Student: The target is an anti-sigma factor antagonist from Streptomyces: MTQQGAPRREAPPPAAITPERFRADRSATPHACAYGVGGYTVVELHGEIDIVGRECVGLELDRATSPPAPSVVIDLTPTCFFDCSGLELVCRAYRRVRDRGGRLRVVCDSPLILRTLRVGGLLDVVCPVPTLADALRDD

The starting binder is a nanobody: EVQLVESGGGLVQPGRSLTLSCAASGFTIDDALMGWYRQAPGKQRELVAAILEEDTQYADSVKGRFTISRDNAKNSIYLQMNSLRPEDTALYYCAASDLLAYGRHYWGQGTQVTVSS

Folding the sequences together gives this model.
């Protein structure tokens, strides 16, 4: 399979091996899990959210943000690493929710991810809170 | 044309140290999320360490032994690897993520670290 678009070296094969405690599929490290609670669809982003995981995580986020007026929480608590691919995914989800008249909340307490959001221009846009309980709190 | 060039790998005995370097060209690292990944034979690549400004993150398996650092004046990052173990044997890659151009990544070709008696 050939990579699309870029002449630069994209990546060596992804690191699929994960510790058992992360519960990730052994052949695929980054993934997303979605479930409903409190009127929200919560999408947990697991593992290293980089170029390797972008497609499958993006499909889950697109699914969660497709209903009219979606209420979505992106939960980065189980995220081990988050780079410009993560910024792209969050930015896309934010715009889809906005365009559909919904609401988006983000859970994150990782200093590196928070700094990544700030440098990437999204911190003040998505205003993350430290816990899911905070994100689900009314209003 | 962005390039990341790793150096500093080699064969070392367990318990010894190595310093890896990654020199970047074609962009400045100042606002980039920089990192080191490694891939052992037959294994998938894993994040080892990452740095953005003053914030760092390490894989649990290397905490307390490895230190990532940056030198913006030399447009380079480093990985100081202390107390090396045979399980640290891998091809180590430098990686860069341009946080202002979402979705853009750059990778080096890798430098081999082999830890054996």
């Amino acid at each position: 399979m050939t990579q699309q678009g870029a002449p630069r070296r994209e990546a060596p094969p992804p690191a699929a091996i994960t510790p058992e405690r992360f519960r990730a599929d052994r052949s695929a490290t980054p993934h997303a899990c979605a479930y409903g609670v409190g009127g929200y669809t919560v999408v947990e982003l697991h593992g290293e959210i980089d170029i390797v995981g972008r497609e499958c995580v993006g499909l889950e986020l697109d699914r969660a943000t497709s209903p009219p007026a979606p209420s979505v929480v992106i939960d980065l608590t189980p995220t081990c690493f988050f780079d410009c691919s993560g910024l792209e995914l969050v930015c896309r989800a934010y715009r889809r929710v906005r365009d559909r008249g919904g609401r988006l909340r983000v859970v994150c307490d990782s200093p590196l991810i928070l700094r990544t959001l700030r440098v990437g221009g999204l911190l003040d846009v998505v205003c993350p809170v430290p816990t899911l309980a905070d994100a689900l709190r009314d209003d | 044309e962005v390039q990341l060039v790793e150096s500093g790998g080699g064969l070392v005995q367990p318990g010894r140290s190595l310093t890896l370097s990654c020199a970047a060209s074609g962009f400045t690292i100042d606002d980039a999320l920089m990192g080191w990944y490694r891939q052992a034979p037959g294994k998938q690549r894993e994040l080892v360490a990452a740095i953005l400004e003053e914030d760092t993150q390490y894989a649990d398996s290397v905490k307390g032994r490895f230190t990532i650092s940056r030198d913006n004046a030399k447009n380079s990052i480093y990985l100081q690897m202390n107390s090396l173990r045979p399980e640290d044997t891998a091809l180590y890659y430098c990686a860069a993520s341009d946080l202002l151009a979402y979705g853009r990544h750059y990778w080096g070709q890798g430098t081999q670290v082999t830890v054996s008696s």

Where do they meet?

Tutor: The nanobody covers target Phe81, Asp83 and Cys84. On one side lie the target's acidic Glu48 and Asp50; on the other, its helices present Leu87, Leu112, Arg115 and Val119. Numbering is sequential along each chain, with no antibody scheme. Every structure and binding effect here is computed, not measured.

Student: What would you expect from changing binder Leu52 to Phe, Leu100 to Ser and Tyr102 to Phe?

Tutor: Expect much weaker binding, with no reliable pose. Leu52 rests against target Arg115, Thr116 and Val119, Leu100 only grazes the target, and Tyr102 hydrogen-bonds to the target's Gly120 backbone. Phe lacks that hydroxyl, which may matter, but the three effects are inseparable.

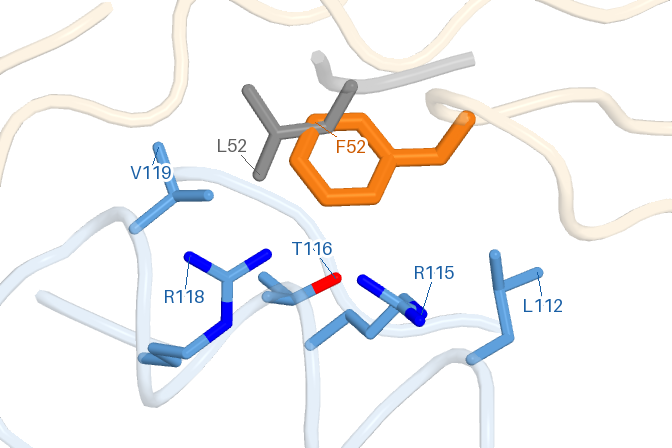
Leu52 to Phe near target Arg115, Thr116 and Val119, with the old side chain gray, the new one orange and target residues blue. These views use one predicted model apiece and draw its polar contacts as dashes; the text follows the consensus of the predictions, so the two can differ.

Student: What does Leu33 to Ile do to affinity?

Tutor: It lowers predicted affinity. In CDR1, Leu33 lies against target Phe81 and Asp83. Ile branches closer to the backbone and may fit these surroundings less well, though no dependable pose shows how.

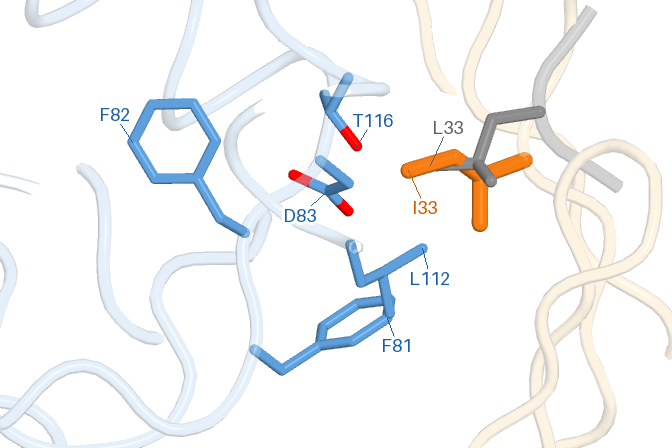
Leu33 to Ile beside target Phe81 and Asp83.

Student: Tighter or looser after Gly103 to Met?

Tutor: Looser, the prediction says. This CDR3 glycine makes a backbone hydrogen bond with target Cys84. The variant's placement is uncertain, but a side chain could obstruct that close approach.

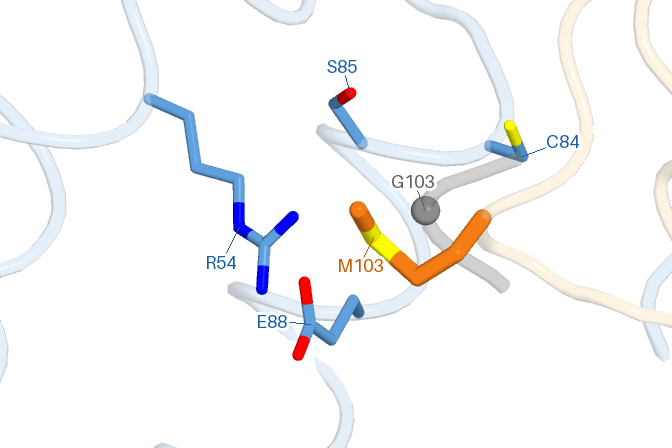
Gly103 to Met near target Arg54, Cys84 and Glu88.

Student: Would you expect Asp31 to Asn to loosen the hold?

Tutor: No, it is predicted to tighten it, and this becomes the working design. The substitution removes a negative charge from CDR1, but both residues merely brush target Val119, so contacts don't explain the gain.

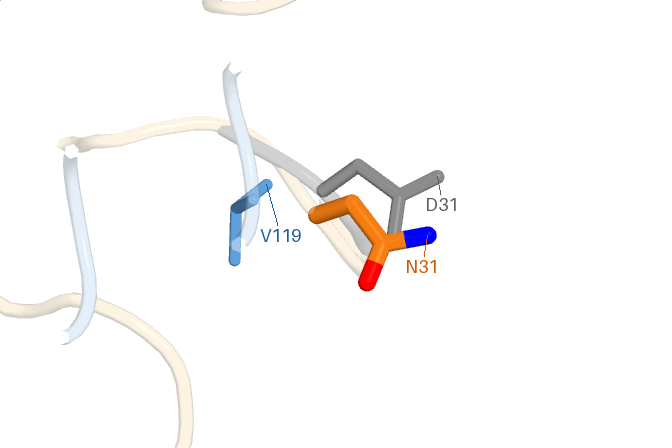
Asp31 to Asn near target Val119.

Student: Does changing Gln57 to His and His105 to Tyr do anything at all?

Tutor: Yes, it greatly strengthens modelled binding, and both are kept. In CDR2, His57 retains the hydrogen bond to the target's Cys80 backbone, trades contact with Leu112 for Phe81, and adds a bond to Glu48. In CDR3, Tyr105 retains bonds to target Asp83 and Ser85 and adds one to the Ile51 backbone. Either substitution, or both, could supply the gain.

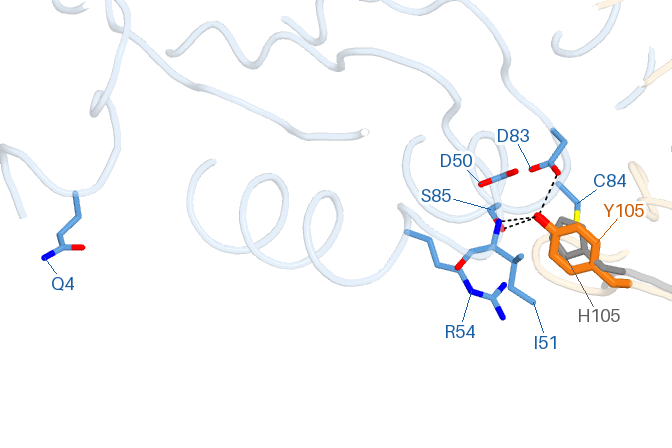
His105 to Tyr among target Ile51, Asp83 and Ser85.

Student: What should I expect from Glu53 to Tyr, Ser97 to Gly and Tyr102 to Asn?

Tutor: Expect weaker binding. Glu53's salt bridges to target Arg115 and Arg118 disappear, as does Ser97's bond to the target's Cys84 backbone. Tyr102 spreads across target Leu87, Cys91 and Leu122, whereas the smaller Asn hardly reaches Glu88. Each loss may contribute.

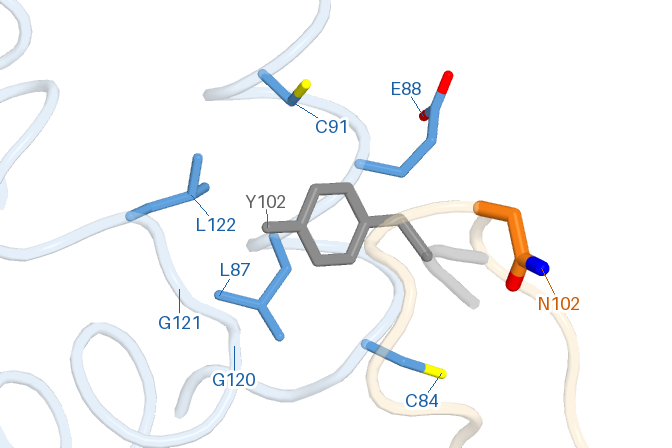
Tyr102 to Asn near target Leu87, Glu88, Cys91 and Leu122.

Student: How does affinity respond to Leu52 to Glu, Asp98 to Ile and Leu99 to Asp?

Tutor: Predicted affinity falls sharply, and no convincing pose emerges. Asp98 has little contact, but Leu52 covers target Leu112 and Thr116, while Leu99 covers target Leu87 and Val119. Burying carboxylates against those largely nonpolar surfaces is probably costly.

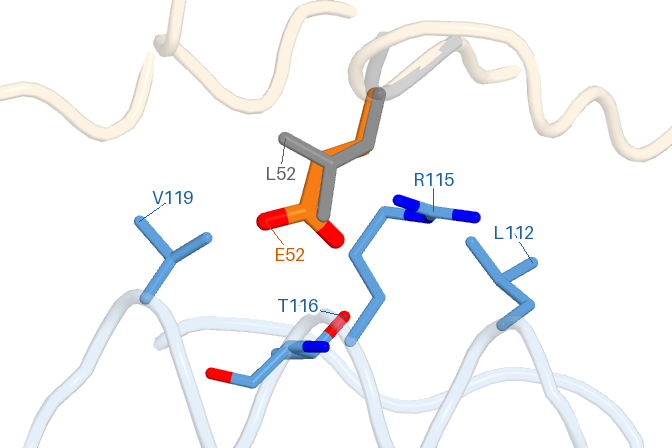
Leu52 to Glu, laid onto the earlier design's pose, near target Leu112, Arg115 and Thr116.

Student: Tighter or looser with Glu53 to Gln and Asp55 to Trp?

Tutor: Neither, really, as modelled, so the working design stays. Both CDR2 acids give up salt bridges to target Arg115, but Gln53 hydrogen-bonds to it and Trp55 leans on it and on target Leu112. The new contacts may offset the lost charge pairing.

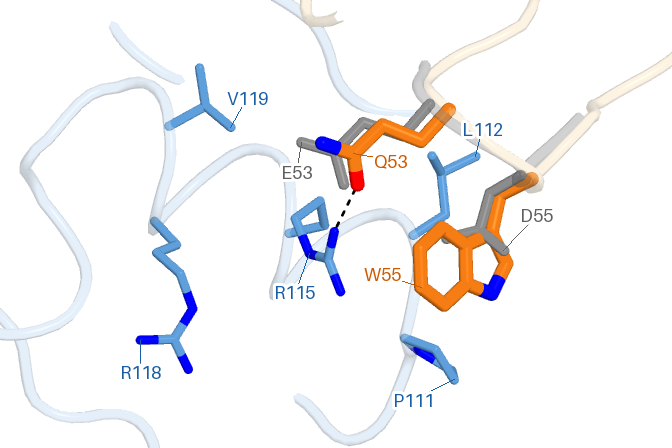
Asp55 to Trp and Glu53 to Gln around target Leu112 and Arg115.

Student: Would Asp55 to Phe with Tyr105 to His loosen the hold?

Tutor: Yes, the computed hold loosens. Phe55 exchanges a salt bridge for packing along target Pro111, Leu112 and Arg115. His105 still bonds to target Asp83, but not to Ser85 or the Ile51 backbone. The lost polar contacts may outweigh the added packing.

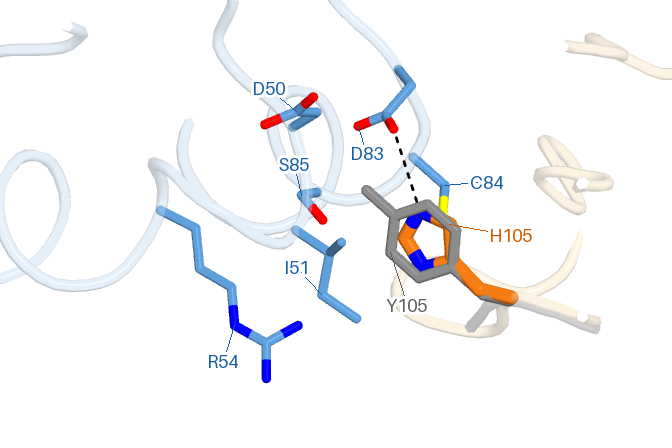
Tyr105 to His beside target Ile51, Asp83 and Ser85.

Student: Do Asn31 to Asp and Tyr105 to Leu affect binding?

Tutor: Yes, they are predicted to weaken it greatly. Leu105 still touches target Ile51 and Cys84, but its hydrocarbon side chain cannot replace tyrosine's hydrogen bonds. Asp31 also reverses an earlier gain, so both probably contribute.

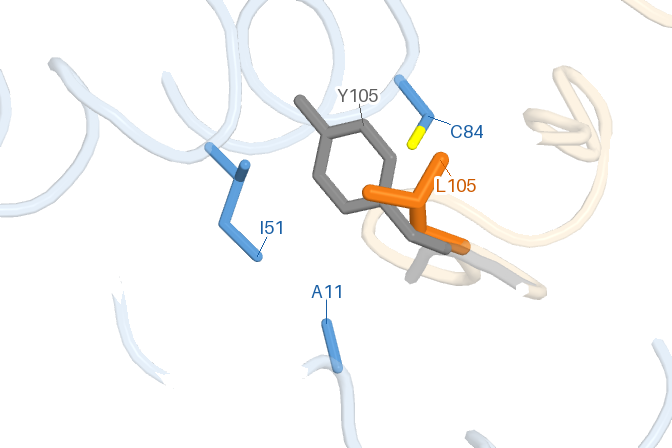
Tyr105 to Leu near target Ile51 and Cys84, with the old binder laid onto the new pose.

Student: What would you expect from Leu33 to Ile, Glu53 to Asp and Asp55 to Tyr?

Tutor: Expect stronger binding; all three enter the working design. Ile33 keeps target Phe81 and Asp83 and adds Thr116. Asp53 keeps the salt bridge to target Arg115, though not Arg118. Tyr55 replaces a salt bridge with packing along target Pro111, Leu112 and Arg115. Since Ile33 alone hurts the starting design, either its effect depends on context or its companions compensate.

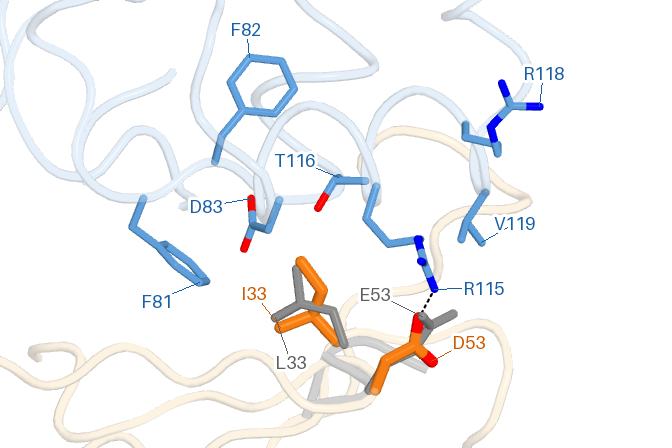
Leu33 to Ile and Glu53 to Asp near target Phe81, Arg115 and Thr116.

Student: What do Ala50 to Ile and Ala59 to Lys do to affinity?

Tutor: They lower it in the prediction. Ile50 keeps target Phe81 and reaches Leu112, while Lys59 loses alanine's faint contact with target Glu48. Binder His57 also loses its bond to the target's Cys80 backbone, perhaps because the bulkier Ile50 crowds it.

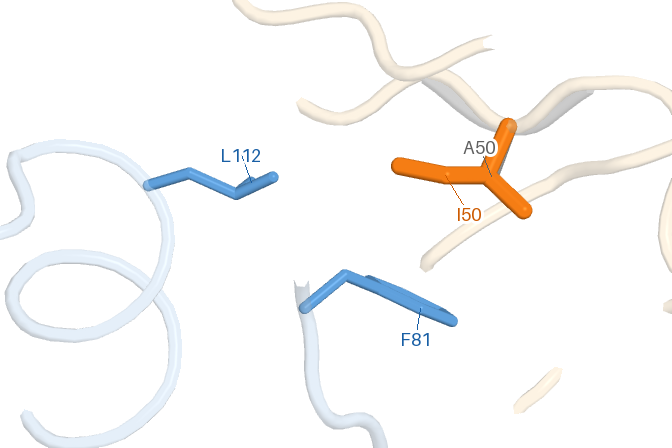
Ala50 to Ile beside target Phe81 and Leu112.

Student: Tighter or looser after Ser97 to Ile, Leu99 to Ile and Tyr105 to Arg?

Tutor: Far looser, as modelled, and the binder shifts. Arg105 forms salt bridges with target Glu48 and Asp50, but the hydrogen bonds from Ser97 and Tyr105 to target Asp83 vanish. Ile99 and binder Tyr102 both lose target Leu87. The new charge pairs apparently cannot make up for that.

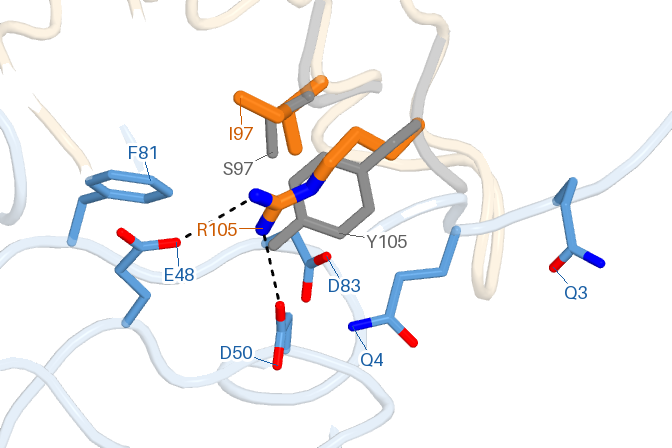
Tyr105 to Arg and Ser97 to Ile near target Glu48, Asp50 and Asp83, with the old binder laid onto the new pose.

Student: Would you expect Tyr55 to Leu and His57 to Asp to loosen the hold?

Tutor: Yes, the predicted hold loosens greatly, leaving no trustworthy pose. Leu55 removes the ring lying along target Pro111 and Arg115. Asp57 would put a negative charge where histidine bonds to target Glu48, so repulsion is plausible.

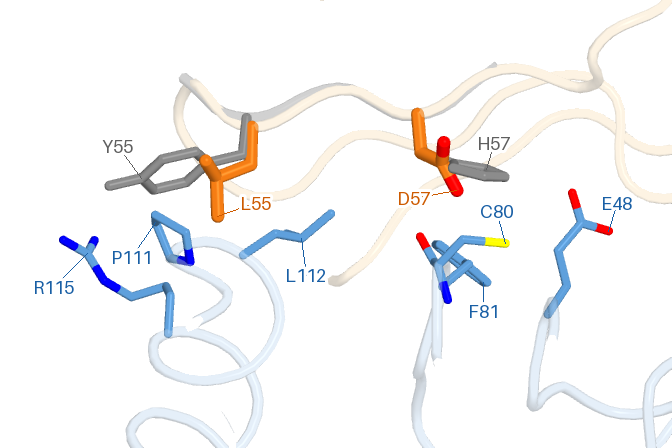
His57 to Asp and Tyr55 to Leu, laid onto the earlier design's pose, near target Glu48, Cys80 and Arg115.

Student: Do Asn31 to Ser, Leu99 to Tyr and Arg104 to Asp change anything?

Tutor: Yes, computed binding is much weaker. Leu99 nestles among target Cys84, Leu87, Thr116 and Val119, whereas Tyr99 keeps only Val119, suggesting the ring fits poorly. Binder Ser97 also loses its bond to target Asp83. Positions 31 and 104 have little contact before or after, but may still contribute.

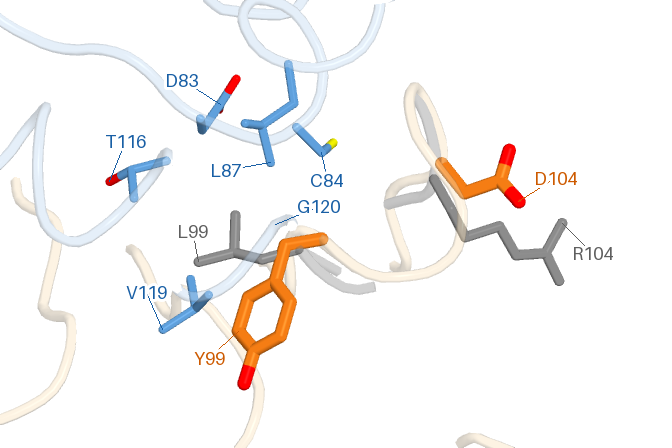
Leu99 to Tyr and Arg104 to Asp near target Cys84, Leu87 and Val119.

Student: Which design comes out best overall?

Tutor: The one carrying Asp31 to Asn, Leu33 to Ile, Glu53 to Asp, Asp55 to Tyr, Gln57 to His and His105 to Tyr. Its interface is confidently modelled, and it is predicted to bind far better than the start: EVQLVESGGGLVQPGRSLTLSCAASGFTIDNAIMGWYRQAPGKQRELVAAILDEYTHYADSVKGRFTISRDNAKNSIYLQMNSLRPEDTALYYCAASDLLAYGRYYWGQGTQVTVSS

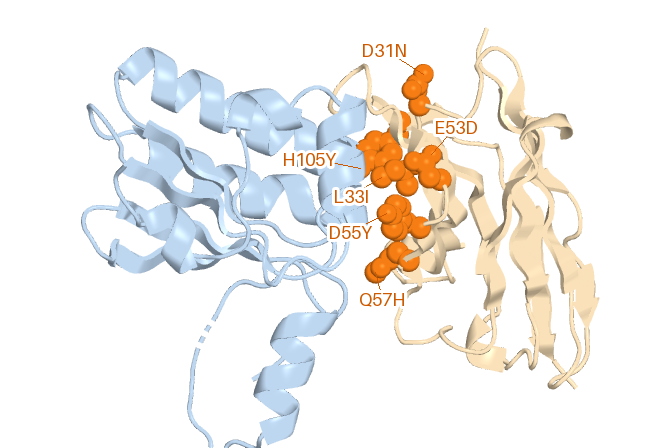
The whole final complex, with the target pale blue, the binder pale orange and side chains that differ from the start as orange spheres.

Student: So what does this target want from a binder?

Tutor: The predictions favor hydrogen bonds around target Asp83 and Cys84, supplied by binder Ser97, Tyr105 and the backbone of Gly103. They favor leucines at binder positions 52 and 99 and Tyr102 against the helices, with His57 facing target Glu48. Around target Arg115 there is more latitude, though an acid at binder position 53 beside an aromatic ring at 55 does well. At position 31, Asn is preferred to Asp for unclear reasons.

Most substitutions come in groups, so individual preferences are inferences. With that caution, the predictions argue against acids at binder positions 52, 57 and 99, extra bulk at 50, 99 and 103, and giving up either Tyr102 or Tyr105.